Pseudoazurin from Vibrio is a small blue copper protein of the kind that shuttles electrons. The binder was a 76-residue minibinder built from helices and strands. Its first helix included residues 19 to 34, a loop followed around residues 37 to 39, and a second helix included residues 46 to 59.

Target, pseudoazurin: MKKYLLLVSLLLQSTSLIAQEHKIKMLDFGKDGGMVFEPGFIAAEPGDKITFIPTTSGHFVRSSLVPNGATEWLSTMDEEYSITVEKEGVYVYYCPPHLSMAMLGVIQVGKASGKIQVTEKMKSFNRRQIMNKQRIWSYLEQVEWTEK
Starting binder: EISLKRLVLIIDDDDDSERIRIIALAVYRQIQELIENEEFTEEDLREFLRDQNEEFKDEGIVFIIKDGELRVRKIQ

Every structure and every outcome described here was computed by a model, and no experiment has confirmed any of them. The model could not settle on how the starting design sat against pseudoazurin, so none of its contacts could be trusted. That design was the first incumbent. Each mutant was built on the incumbent of the moment and replaced it only if it was predicted to bind better.

Let's talk about Q30K/E38G/V72A. This mutant was predicted to bind the target less well than the incumbent, which stayed in place. Gln30 sat in helix 1, Glu38 in the loop after it and Val72 in strand 3. The mutations brought a positive charge to the helix, removed a negative one from the loop and trimmed a hydrophobic side chain in the strand. Neither version had a dependable pose, so contacts cannot say which change mattered.

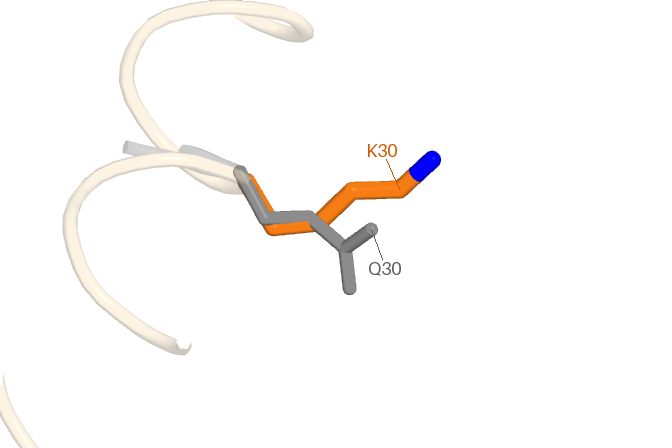
Q30K, with the old side chain in gray and the new one in orange, the old binder laid onto the new pose; no target residue (blue) is close enough to be drawn. Only one of the repeated predictions is pictured each time, with dashes for its possible hydrogen bonds; a bond that most other predictions lack is treated as absent in the text.

Carrying F48A/E55F, the binder was probably weaker than the incumbent, which was kept. Both positions lay in helix 2. Phe48 lost its aromatic ring, while Glu55 exchanged a negative charge for one. Losing the bulk of Phe48 may have hurt, but the placement was uncertain before and after, and the two mutations were never separated.

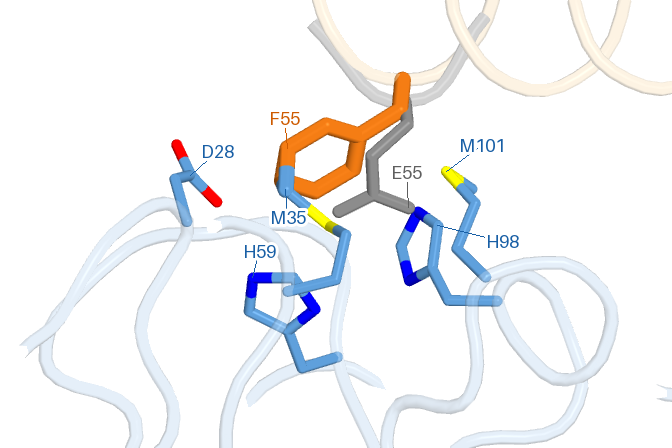
E55F, the old binder laid onto the new pose, with target residues Asp28, Met35, His59, His98 and Met101.

Effect of E69K on target engagement: predicted to be comparable to the incumbent, which was retained. Glu69, in strand 3, had its charge reversed from negative to positive. No trustworthy contact was seen with either residue. The indifference to such a large change in charge suggests that this position lay away from the interface.

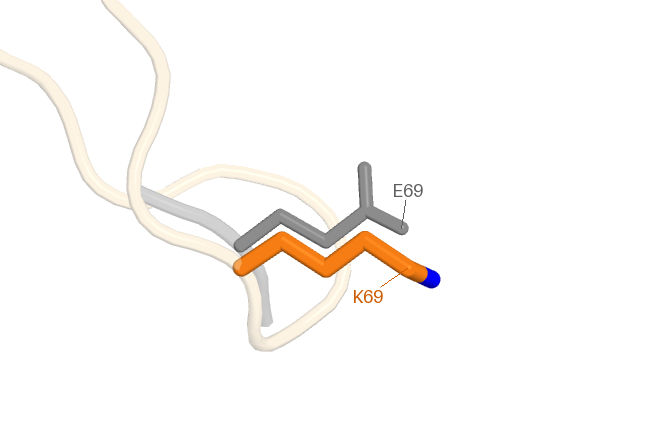
E69K in strand 3, with no target residue close enough to be drawn.

Let's talk about Q30Y/E55I. This mutant was predicted to bind the target less well than the incumbent, so the starting design continued. Gln30 in helix 1 became a larger aromatic residue, and Glu55 in helix 2 became a hydrophobic one. The pose stayed unsettled. Isoleucine, like the phenylalanine tried earlier at position 55, removed the negative charge, and that shared loss may have mattered. Each time, though, another mutation came with it.

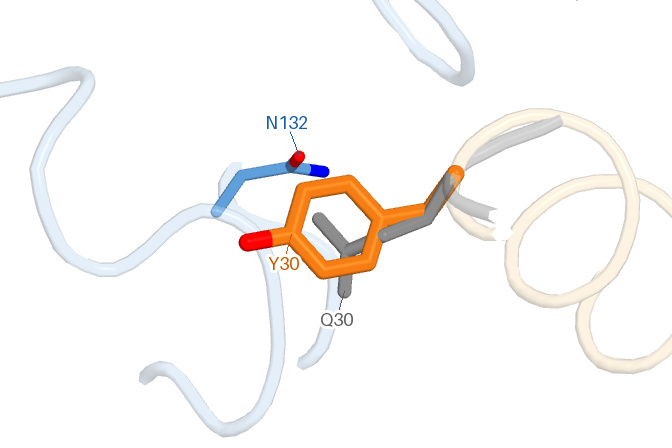
Q30Y, the old binder laid onto the new pose, with target residue Asn132.

Carrying D58W, the binder was probably weaker than the incumbent, which remained. Asp58, in helix 2, gave up a small, charged side chain for the largest aromatic one. As this was a single mutation, the predicted loss belonged to it. The bulk of tryptophan may have been hard to accommodate, though no reliable contact was there to confirm it.

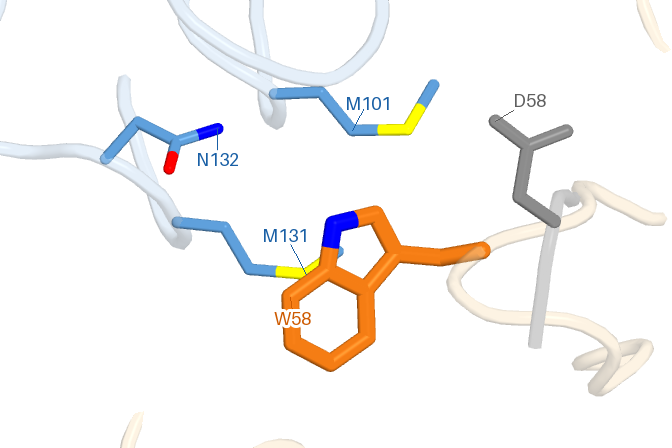
D58W, the old binder laid onto the new pose, with target residues Met101, Met131 and Asn132.

Effect of L34F on target engagement: predicted to be comparable to the incumbent, which stayed. Leu34, in helix 1, became phenylalanine, which is bulkier but also hydrophobic. That shared character may be why little changed. The model was not confident of the pose with either residue.

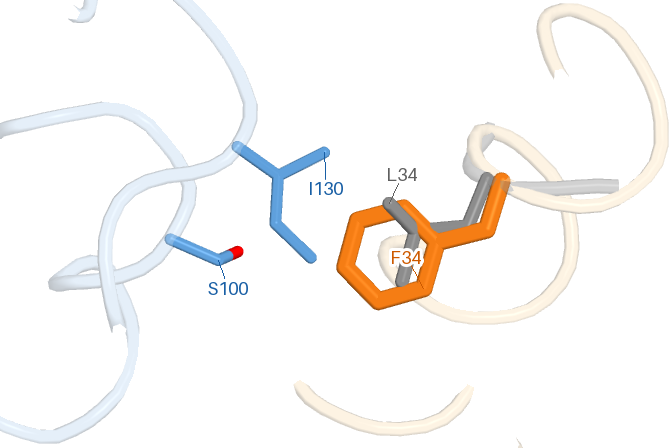
L34F, the old binder laid onto the new pose, with target residues Ser100 and Ile130.

Let's talk about N37Q. This mutant was predicted to bind the target about as well as the incumbent, so nothing was carried forward. Asn37, in the loop after helix 1, had no dependable contact. Gln37, one carbon longer, lay against the target's Met131. A polar amide may gain little from a hydrophobic neighbor like methionine.

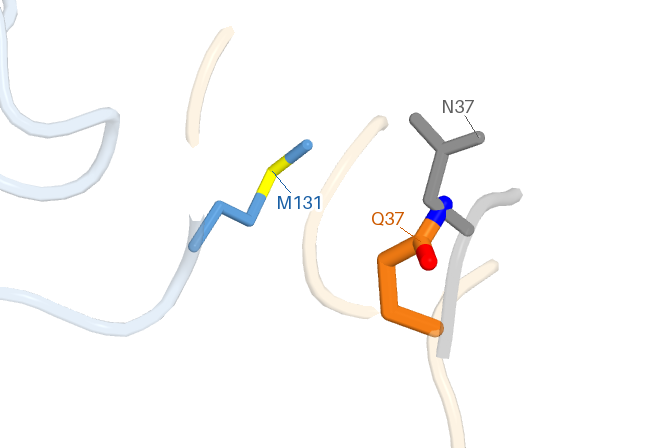
N37Q in the loop after helix 1, with target residue Met131.

Carrying D51E, the binder was probably weaker than the incumbent, which was kept. Asp51, in helix 2, became glutamate, with the same charge on a longer side chain. Length is the obvious difference, so it may have been the problem, but neither pose was firm enough to show how.

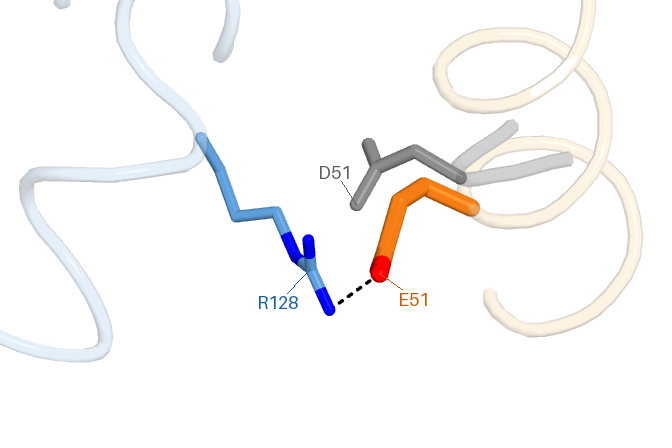
D51E in helix 2, with target residue Arg128.

Effect of A26Q/R29K/V62K on target engagement: predicted to be comparable to the incumbent, which held its place. Ala26 and Arg29 lay in helix 1, and Val62 in strand 2. Alanine gained a polar amide, arginine kept its positive charge as lysine, and valine became charged. With no settled pose, the contacts could not reveal whether the three were all neutral or cancelled one another.

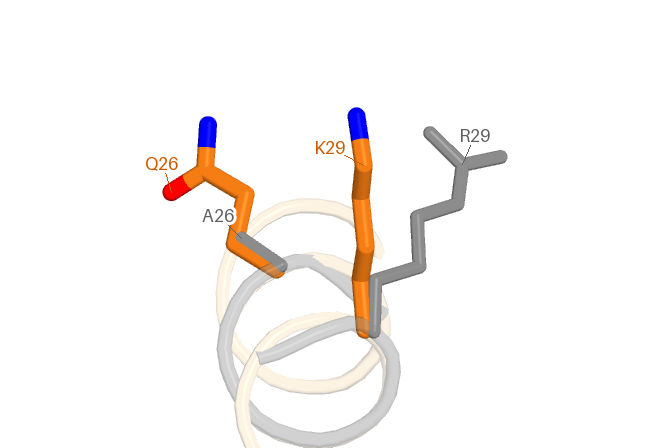
A26Q and R29K, the old binder laid onto the new pose, with no target residue close enough to be drawn.

Let's talk about V27L/Q30H. This mutant was predicted to bind the target less well than the incumbent, and was set aside. Both residues were in helix 1. Val27 became a slightly larger hydrophobic residue, and Gln30 swapped its amide for an aromatic ring that can still hydrogen bond. Lysine, tyrosine and histidine had now each been tried at position 30 in a weaker mutant, but always with company. The contacts offered no explanation.

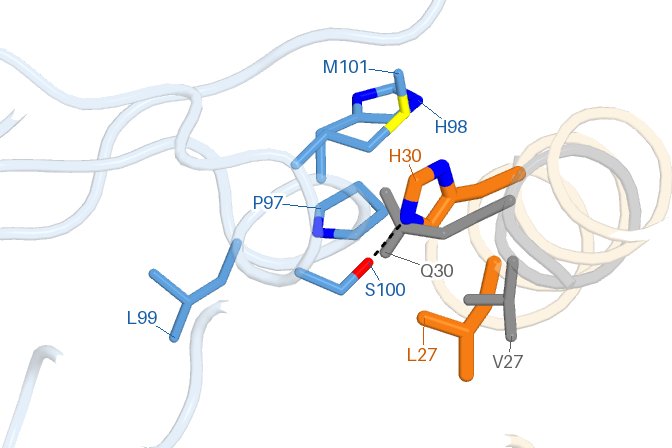
V27L and Q30H, with target residues Pro97, His98, Leu99, Ser100 and Met101.

Carrying R19T/I22R, the binder was probably a far stronger binder than the incumbent, and it became the new one. Both positions were in helix 1. The model now had a pose it trusted. In it, Thr19 made no lasting contact with the target, and Arg22 only grazed the target's Met77 and Asp78. Arginine's positive charge may suit a neighborhood containing Asp78, but such light contact hardly accounts for so large a gain. Nor can the credit be divided between the two mutations.

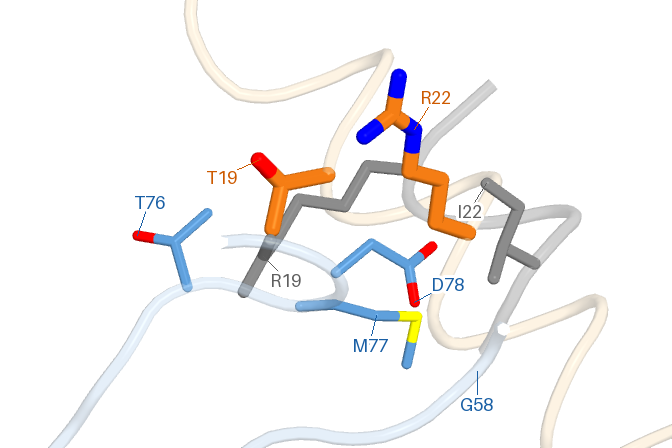
R19T and I22R in helix 1, with target residues Gly58, Thr76, Met77 and Asp78.

Effect of T19M/E39K on target engagement: predicted to be reduced relative to the incumbent, which was retained with Thr19 and Glu39. Position 19 was in helix 1 and position 39 in the loop beyond it. Neither residue touched the target steadily before or after, so the contacts leave the loss unexplained.

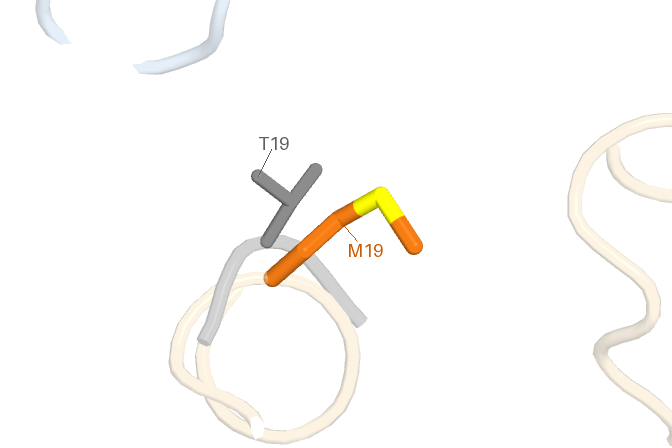
T19M in helix 1, with no target residue close enough to be drawn.

Let's talk about T19M/A26Q/E33F. This mutant was predicted to bind the target better than the incumbent, and all three mutations, in helix 1, were carried forward. Met19 still made no steady contact. Ala26 had rested only on the target's Pro97, whereas Gln26 reached Gly58, Met77, Pro97 and His98, with a hydrogen bond to His98. Glu33 had just brushed the target's Met35, while Phe33 packed against Met101 and Met131. Nearby, Gln30 gained a hydrogen bond to Ser100, and Leu34 settled on Ile130. The hydrophobic match between Phe33 and the two methionines probably helped, though the gain belongs to the three together.

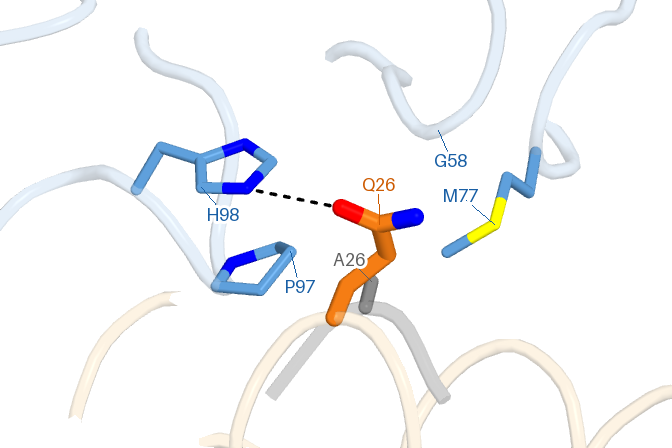
A26Q in helix 1, with target residues Gly58, Met77, Pro97 and His98.

Carrying N37L, the binder was probably stronger than the incumbent, so it took over. Asn37, in the loop, had made no steady contact, and Leu37 packed against the target's Met131. Asp51 also came to rest on Arg128, while Gln30 let go of Met101 and Leu34 let go of Met131. As the only mutation, N37L earned the predicted gain, most likely because leucine is a better hydrophobic partner for methionine than a polar amide.

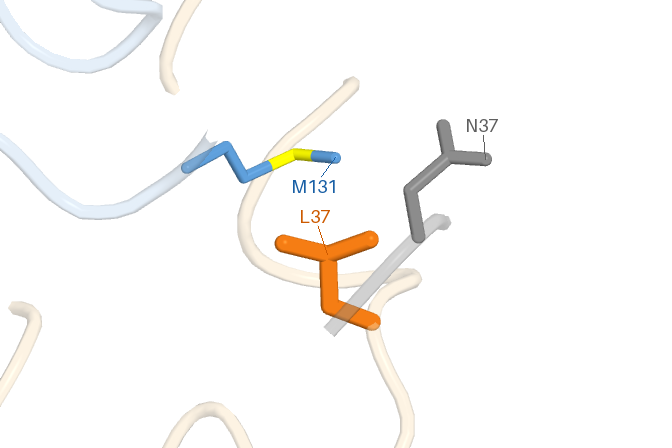
N37L in the loop after helix 1, with target residue Met131.

Effect of R46D/Q52E/E59I on target engagement: predicted to be greatly reduced relative to the incumbent, which stayed. All three positions were in helix 2. Residue 46 made no steady contact either way. Gln52 had used its side chain to hydrogen bond to the backbone of the target's Pro96, and Glu52 formed a salt bridge with Arg128 instead. Glu59 had lightly touched Arg62 and Leu74, and Ile59 lost both. Asp51 and Glu47 gained salt bridges to Arg127, and Arg22 packed on Met77. Meanwhile Gln26 left Met77, Leu37 left Met131 and Phe48 left Ser100. The new charge pairs apparently did not repay those losses, but no single mutation can be blamed.

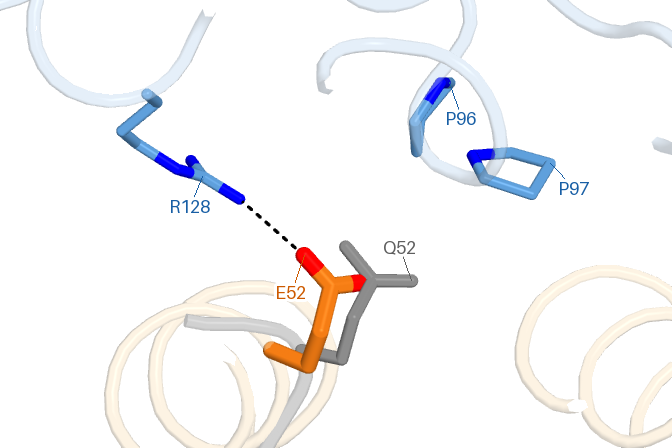
Q52E in helix 2, with target residues Pro96, Pro97 and Arg128.

Let's talk about Q26E. This mutant was predicted to bind the target less well than the incumbent, which kept Gln26. In helix 1, Glu26 touched the same target residues as Gln26 (Gly58, Met77, Pro97 and His98) and kept the hydrogen bond to His98. Arg22, Arg29 and Gln30 even gained contacts, with Met77, Asp28 and Met101. The contacts therefore don't explain the loss. The added negative charge, the main chemical difference, may be what this spot disfavored.

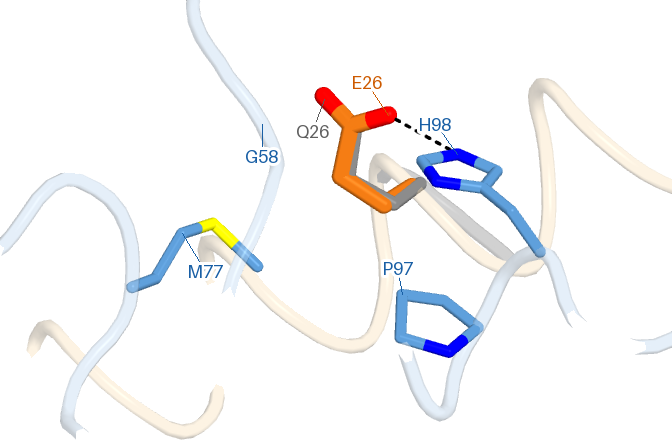
Q26E in helix 1, with target residues Gly58, Met77, Pro97 and His98.

The overall best was the N37L mutant, which also carried Met19, Arg22, Gln26 and Phe33. It was predicted to bind far better than the starting design, in a pose the model trusted.

Best binder: EISLKRLVLIIDDDDDSEMIRRIALQVYRQIQFLIELEEFTEEDLREFLRDQNEEFKDEGIVFIIKDGELRVRKIQ

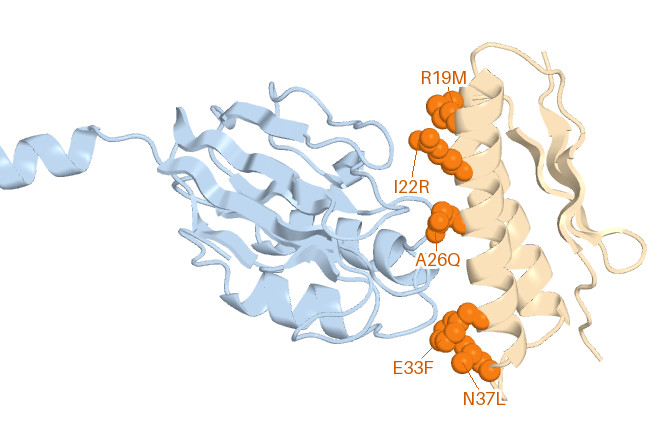
The whole final complex, with the target in pale blue, the binder in pale orange and the side chains that differ from the start as orange spheres.

What does this target want from a binder? The predictions favor a hydrophobic cluster facing Met101, Ile130 and Met131, supplied by Phe33, Leu34 and Leu37. Leu37 has the clearest support, since it was tested alone. Phe33 arrived with partners, and phenylalanine in place of Leu34 made little difference in the starting design.

Beside that cluster, they favor neutral, polar side chains: Gln26 at His98, Gln30 at Ser100 and Gln52 at the backbone of Pro96. A negative charge at 26 is best avoided. Replacements at 30 and 52 appeared only in weaker mutants, but never alone.

In helix 2, acidic residues suit the target's arginines. Asp51 paired with Arg128, and its longer relative glutamate did worse in the starting design. Glu55 paired with Arg62 and Arg128 and hydrogen bonded to Tyr94, so hydrophobic replacements look unwise, though they were tested only in combination. Phe48 on Ser100 and Phe56 on Phe60 and Pro96 complete the surface. Tryptophan at 58 is also best avoided. Finally, Arg22 is worth keeping, with the caveat that its large predicted benefit came jointly with the loss of Arg19 and remains largely unexplained.